User: The target is a phage head closure protein from Bacillota, possibly just one domain: MNKRYYRKYIEKLIAANPSTITIKRKEKIDDGYGGEIIEDVEITETIRFYEKKARREVKSNYGTTYVGVEVTKILALHDADIREKDTFEHEGKTYRVLFVENYFDICKQIELEVVA

The starting binder is this nanobody: DVQLVESGGGLVQPGGSLRLSCAASGFLSEDSLSGWFRQAPGKEREFIGAINWSGTRIYYAVSEKGRFTISRDNSKNTLYLQMNSLRPEDTAVYYCAAVQGYTRELYSFGGYSYWGQGTLVTVSS

The predicted pose of the binder on its target:
Amino acid sequence: MNKRYYRKYIEKLIAANPSTITIKRKEKIDDGYGGEIIEDVEITETIRFYEKKARREVKSNYGTTYVGVEVTKILALHDADIREKDTFEHEGKTYRVLFVENYFDICKQIELEVVA
Amino acid sequence: DVQLVESGGGLVQPGGSLRLSCAASGFLSEDSLSGWFRQAPGKEREFIGAINWSGTRIYYAVSEKGRFTISRDNSKNTLYLQMNSLRPEDTAVYYCAAVQGYTRELYSFGGYSYWGQGTLVTVSS
């Protein structure tokens, strides 16, 4: 598989409809003297939001039905620094990263949930 | 071999703005990381921020949030630091730095292999 070719294709897909998200973290940094310091950092990532249609099971006293829902996801570069449990705010909503799928080291496909 | 040269430092009034440039000579790979540090008199060199080669990922120290912006122009092989709303405590020597490939220590000066000689920024009260 030609990873370089597909990575460039992903770059173009993101660039065609990009969004910028900002993730805040506390990082432990080795101070060089046997201790650690805590650094507050922000990571800005350029990504592309997309929606994926899914079916959600709804159970009742009369049986199971299925409804269509849209699940918000992120398409990101293969080396994006986005981790499970990360949170970020975007266009008035707070998102949490549920799952980060590394697709053959070509890209990351990331499932989100809206928090509150 | 990579050489980095900072420019754009000088004297500026509080509340002012300044853009620093870091011209790189030599080859920086697409998996490189480039960053800005500063060192005020009597202090250790501290992290300002870093940017990957494509510009799609940028790291900032939170203390500088909203005042400092990192960017790059790969056609000129140049890294930038835009500093706004400058304060006297921003007085320092500013350094650009780079590393090829992965570093586990991107927030500390020990994680970088190439350094410029620094440019002095003085913010007078």
């Amino acid at each position: 598989m030609n990873k370089r070719y597909y990575r460039k294709y992903i770059e173009k897909l993101i660039a065609a409809n990009p969004s910028t998200i900002t993730i805040k973290r506390k990082e432990k940094i080795d101070d060089g003297y046997g201790g650690e310091i805590i650094e507050d950092v922000e990571i800005t990532e350029t990504i592309r939001f997309y929606e994926k249609k899914a079916r959600r099971e709804v159970k009742s006293n009369y049986g199971t039905t299925y409804v269509g829902v849209e699940v918000t996801k992120i398409l990101a570069l293969h080396d994006a620094d986005i981790r499970e449990k990360d949170t970020f705010e975007h266009e008035g909503k707070t998102y949490r990263v549920l799952f980060v799928e590394n697709y053959f080291d070509i890209c990351k496909q990331i499932e989100l949930e809206v928090v509150a | 071999d990579v050489q980095l040269v900072e420019s754009g430092g000088g004297l500026v009034q509080p509340g002012g703005s300044l853009r620093l440039s870091c011209a790189a000579s030599g080859f920086l790979s697409e998996d490189s990381l480039s960053g800005w540090f500063r060192q005020a008199p009597g202090k250790e060199r501290e992290f300002i921020g870093a940017i990957n080669w494509s510009g799609t990922r940028i790291y900032y120290a939170v203390s500088e949030k909203g005042r400092f912006t990192i960017s790059r122009d790969n056609s000129k092989n140049t890294l930038y630091l835009q500093m706004n709303s400058l304060r006297p405590e921003d007085t320092a020597v500013y350094y650009c730095a780079a590393v090829q490939g992965y570093t586990r220590e991107l927030y500390s000066f020990g994680g970088y292999s190439y350094w410029g000689q620094g440019t002095l920024v003085t913010v007078s009260s």

How does it sit on the target?

Reply: All structures and binding outcomes here come from computation, not measurement. Numbering is sequential along each chain, with no antibody scheme.

The nanobody's CDR2 and adjoining framework run along a target strand: binder T56, I58, Y60 and V62 form backbone hydrogen bonds with target T46, T44, E42 and D40, respectively. Binder R57 makes salt bridges to target E45 and D79, and binder K65 to target E42. Binder Y59 hydrogen-bonds to target D81, while Y107 in CDR3 rests against target E27, I29 and V41.

User: Do Y59I and S108H give the target a stronger partner than the starting design?

Reply: No, a far weaker one is predicted. Binder Y59 lies against target I43 while bonding to D81, and isoleucine has neither its ring nor its hydroxyl. S108 in CDR3 only grazes target I29. The variant has no reliable pose, so the lost tyrosine is only a suspect.

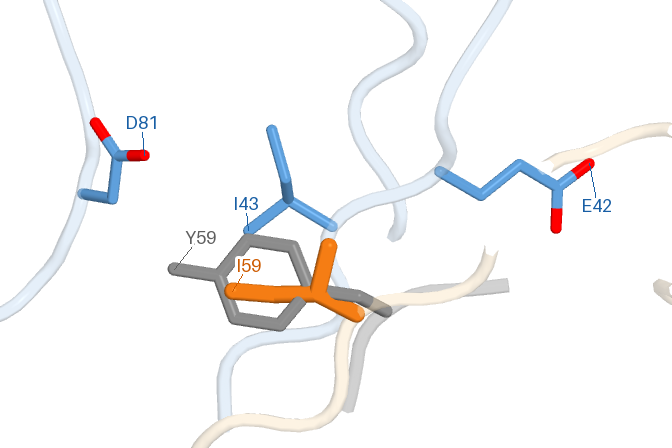
Binder Y59I near target E42, I43 and D81, with the old side chain gray, the new one orange and target residues blue. Each close-up shows one of several predicted models, with close polar atoms joined by dashes; the discussion ignores those that don't recur across predictions.

User: Is the R57I, Y107L variant a weaker or stronger partner?

Reply: Far weaker, the prediction suggests, with no settled placement. Isoleucine removes the positive charge facing target E45 and D79, and leucine removes the ring covering target I29 and V41. Either loss could matter.

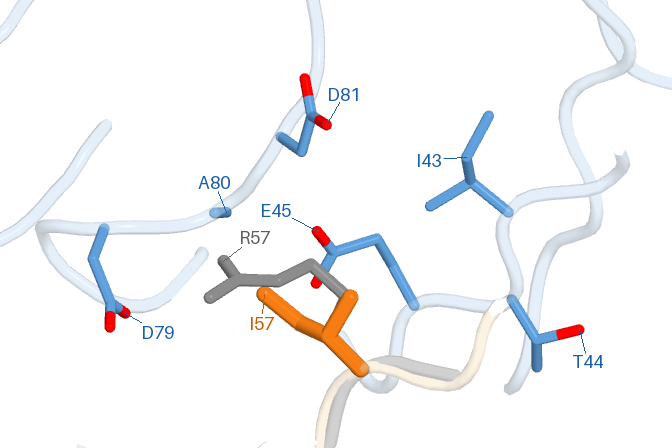
Binder R57I, laid onto the earlier pose, near target I43, E45, D79 and D81.

User: Do E30L, R57K and Y107R improve recognition of the target?

Reply: No, predicted recognition worsens sharply, and no dependable pose emerges. E30 in CDR1 merely brushes target K8. Lysine keeps the charge at binder 57 but offers fewer hydrogen bonds, while arginine at 107 brings charge to a partly hydrophobic patch. Their effects cannot be separated.

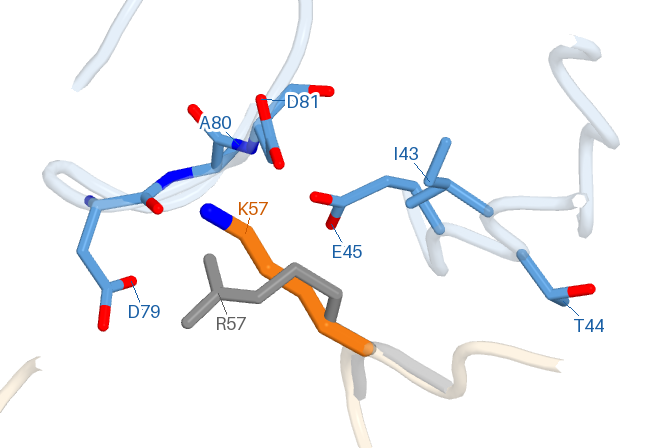
Binder R57K, laid onto the earlier pose, beside target E45, D79 and D81.

User: Would R57E with Y59I give the target a stronger partner?

Reply: No, a much weaker one is expected. Glutamate plausibly turns attraction to target E45 and D79 into repulsion, and isoleucine cannot keep the bond to target D81. This is inference, since the variant's placement is uncertain.

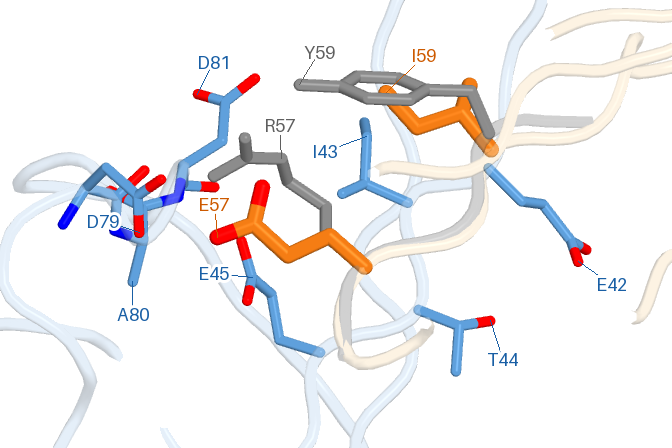
Binder R57E and Y59I, overlaid on the earlier pose, near target I43, E45, D79 and D81.

User: Is the Y59I, Y107M variant weaker or stronger?

Reply: Much weaker, as modelled, again without a trustworthy pose. Both binder tyrosines cover hydrophobic target residues, Y59 over I43 and Y107 over I29 and V41. Staying hydrophobic is apparently not enough. The starting design remains the running best.

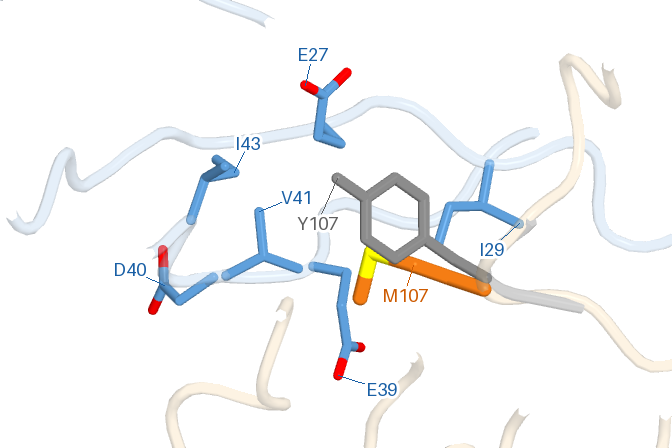
Binder Y107M, overlaid on the earlier pose, near target E27, I29 and V41.

User: Do E30D and V99I confer improved recognition?

Reply: Yes, computed recognition improves. Binder D30 grazes target K8 just as glutamate does, and position 99 in CDR3 has no lasting target contact before or after. Framework E44 gains contact with target G32, but the swapped residues' own contacts do not explain the result. Both swaps carry forward.

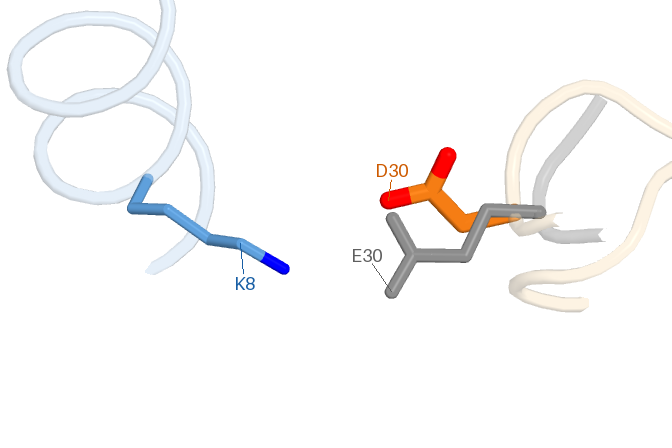
Binder E30D near target K8.

User: Do R57K and Y59F make a stronger partner than the new running best?

Reply: No, a far weaker one is predicted, with no reliable pose. The swaps look conservative, but phenylalanine lacks the hydroxyl that bonds to target D81, and lysine lacks the broad charged group with which arginine bridges target E45 and D79. This round isolates neither.

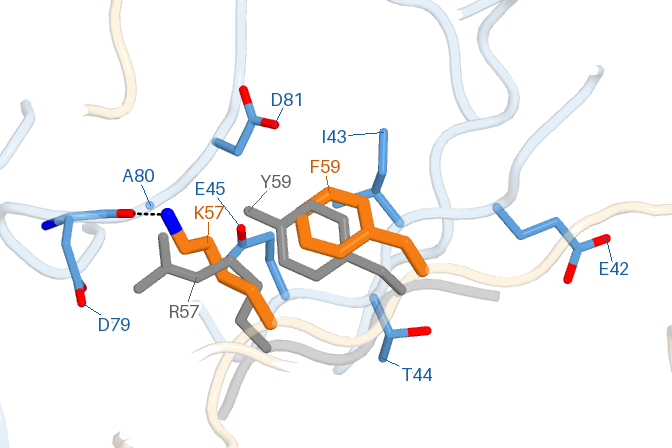
Binder R57K and Y59F near target I43, E45, D79 and D81.

User: Is the Y107M, F109H variant a weaker or stronger partner?

Reply: Weaker, by the prediction. Binder M107 keeps target I29 and reaches E39, but gives up E27 and V41, suggesting that a broad ring fits better. Binder 109 loses its faint touch on target D30, and binder T56 loses one hydrogen bond to target T46.

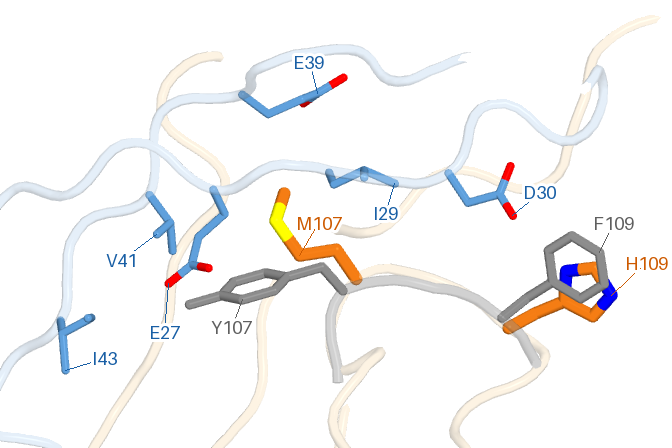
Binder Y107M and F109H near target E27, I29, D30, E39 and V41.

User: Does T56Y with R57N improve recognition?

Reply: No, modelled recognition worsens greatly, leaving the pose unresolved. Binder T56 sits against target T46 and L77, where tyrosine may be too bulky. Asparagine at 57 is short and neutral, unable to make the salt bridges to target E45 and D79.

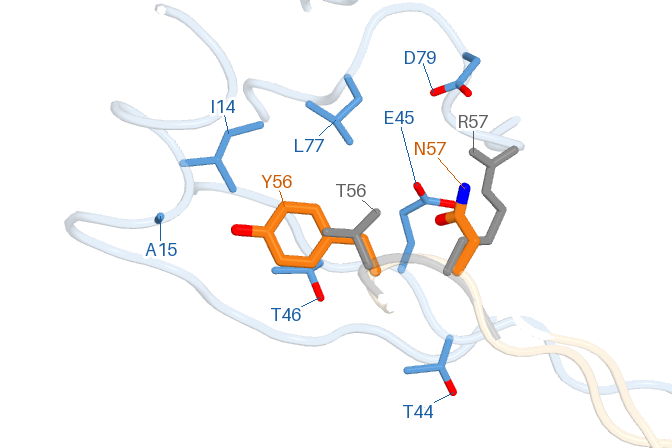
Binder R57N and T56Y, laid onto the earlier pose, near target E45, T46, L77 and D79.

User: Do G101K, S108H and F109S give the target a stronger partner?

Reply: Yes, a stronger one is predicted. In the running best, binder S108 hydrogen-bonds to target D30. Histidine bonds to that residue's backbone and also lies against target I29 and D30, which may help. Binder K101 and S109 make no steady contact. Elsewhere, binder N52 gains a bond to target D79, though R57 loses its salt bridge to target E45 and binder R104 nears the like-charged target R83. All three swaps carry forward, with no one of them isolated.

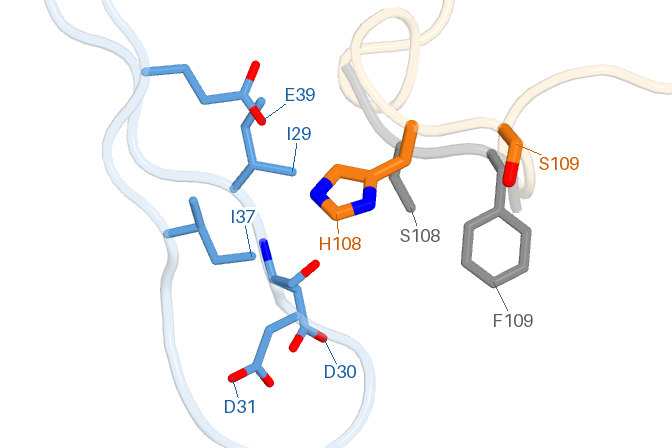
Binder S108H and F109S near target I29, D30 and E39.

User: Is the T56A, R57K, Y59L variant weaker or stronger?

Reply: Weaker, as computed. Binder A56 keeps its backbone bond but stops packing against target T46 and L77. K57 lacks the salt bridge to target D79, and L59 keeps target I43 but loses D81. Binder D30 and D31 gain salt bridges to target R7, apparently too little compensation.

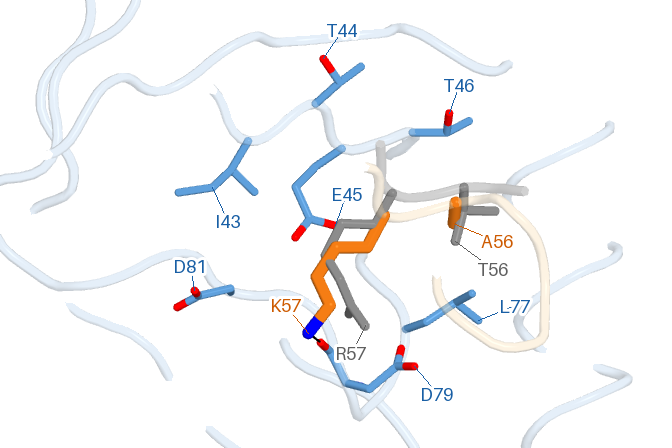
Binder R57K and T56A near target E45, T46, L77 and D79.

User: Do K101E, R104P and H108Y confer improved recognition?

Reply: No, predicted recognition worsens. Proline removes the charge near target R83 and touches D79 and D81, while binder 101 stays out of contact. Y108 trades target I29 and D30 for E27 and K28. The pose shifts, and binder N52 and R57 lose contacts, which may outweigh the gains.

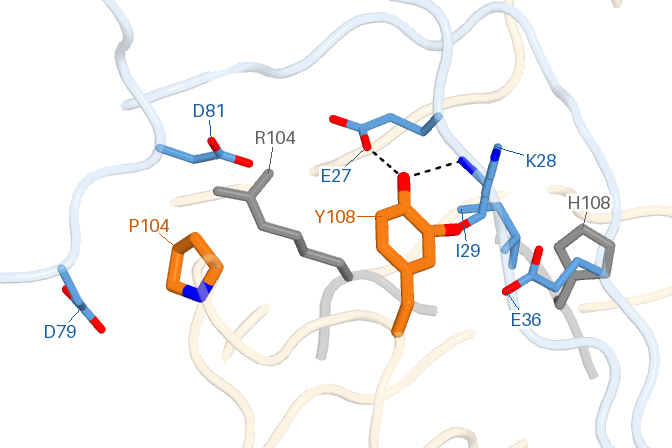
Binder H108Y and R104P, with the old binder laid onto the new pose, near target E27, K28, D79 and D81.

User: Would Y102S, R104P and H108Y make a stronger partner?

Reply: No, a weaker one is expected. Binder positions 102 and 104, previously near target R83, now make no steady contact. Y108 rests on target E27 and I29 without histidine's bond to target D30. Both rounds containing R104P and H108Y fall behind, but neither separates them.

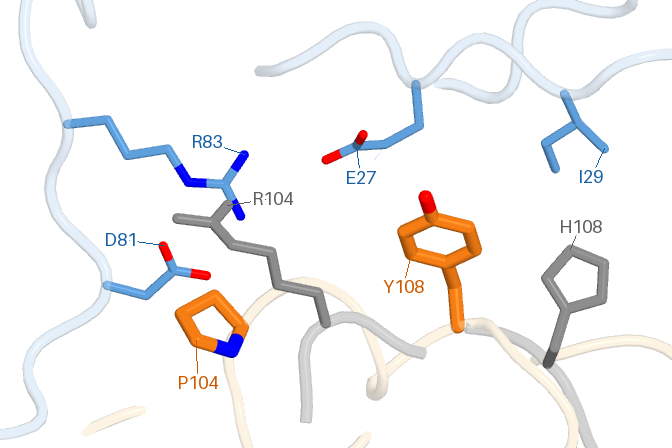
Binder H108Y and R104P, with the old binder laid onto the new pose, near target E27, I29, D81 and R83.

User: Is the T56E, I58F variant a weaker or stronger partner?

Reply: Far weaker, in the prediction. Both positions keep their backbone bonds, and F58 adds packing against target T44. However, binder N52 and H108 lose their bonds to target D79 and D30, respectively. Extra negative charge may suit this acidic surface poorly, but the contacts do not fully explain so large a drop.

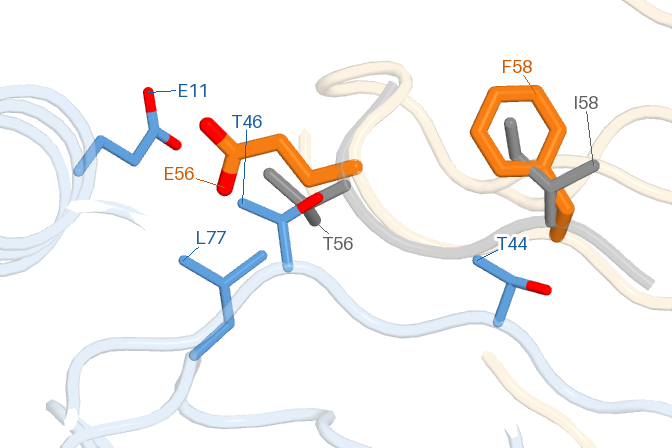
Binder T56E and I58F near target T44, T46 and L77.

User: Do W53Y and R57K improve recognition?

Reply: Yes, modelled recognition improves. Binder 53 has no steady contact with either ring. K57 gives up target I43 and the D79 salt bridge, but keeps the bond to D79's backbone and nestles against E45, D79, A80 and D81. Binder H108 loses its bond to target D30's backbone, while binder D30 and D31 gain salt bridges to target R7. Those bridges also appear with T56A, R57K and Y59L, so lysine may help CDR1 engage in this setting. Both swaps carry forward.

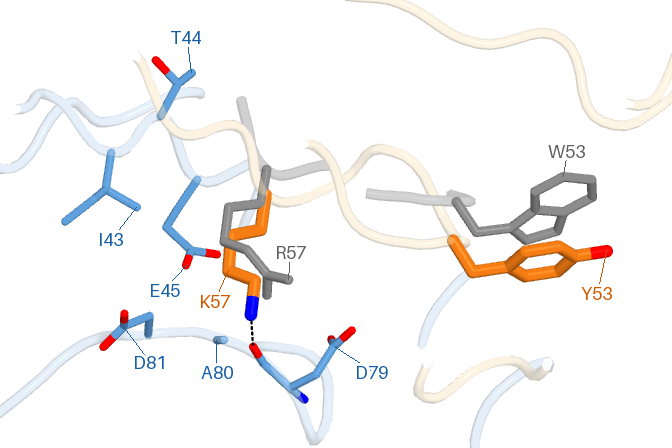
Binder R57K and W53Y near target E45, D79, A80 and D81.

User: Do D30E, K57R and H108G give the target a stronger partner than the running best?

Reply: No, a far weaker one is predicted. Arginine regains the salt bridge to target D79, but binder E30 and D31 both lose target R7 and H78. Glycine only skims target I29, where histidine engages K28, I29, D30 and E36. Loosening CDR1 and CDR3 together probably explains the fall.

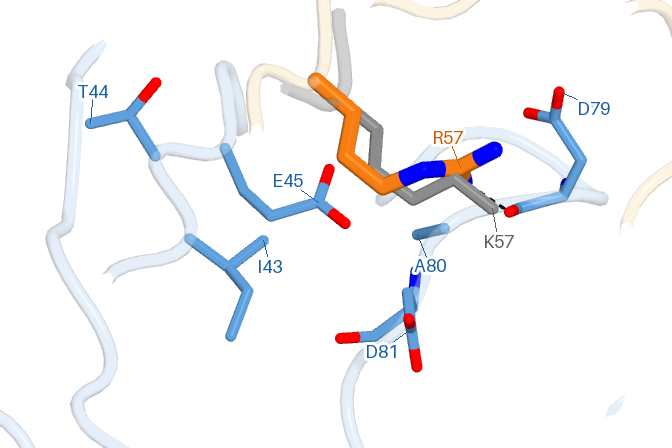
Binder K57R near target I43, E45, D79 and D81.

User: Which design comes out best overall?

Reply: The one carrying E30D, W53Y, R57K, V99I, G101K, S108H and F109S, which is predicted to be a far better partner than the start.

Its sequence is: DVQLVESGGGLVQPGGSLRLSCAASGFLSDDSLSGWFRQAPGKEREFIGAINYSGTKIYYAVSEKGRFTISRDNSKNTLYLQMNSLRPEDTAVYYCAAIQKYTRELYHSGGYSYWGQGTLVTVSS

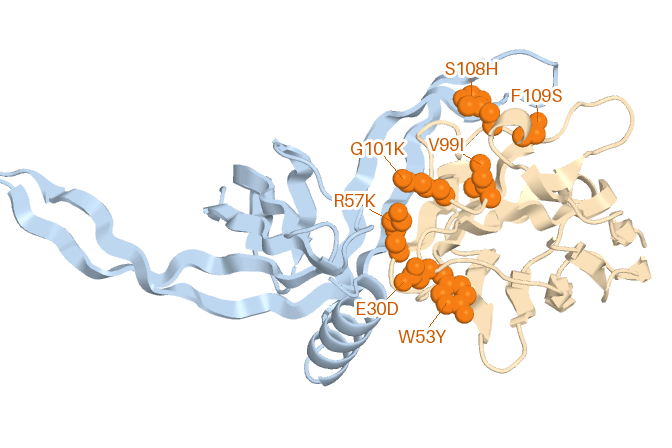
The whole final complex, with the target pale blue, the binder pale orange and side chains that differ from the start as orange spheres.

User: What does this target want from a binder?

Reply: The predictions favor backbone pairing of binder 56, 58, 60 and 62 along the target strand from D40 to T46, with binder K65 countering target E42. Beside it, they favor a positive residue at 57 facing target E45, D79 and D81, and tyrosine at 59, whose ring covers target I43 and whose hydroxyl can reach D81. The choice between lysine and arginine at 57 appears to depend on the accompanying residues.

In CDR3, they favor aromatic Y107 over target I29 and V41, and H108, which both packs and hydrogen-bonds around target D30. In CDR1, they favor aspartates at 30 and 31 facing target R7 and H78.

They disfavor variants that remove or reverse the charge at binder 57, replace Y59, Y107 or H108, or put alanine, tyrosine or glutamate at 56. Every round combines swaps, so these preferences remain inferences, and a swap from a losing combination, such as S108H or R57K, can still belong in a better design.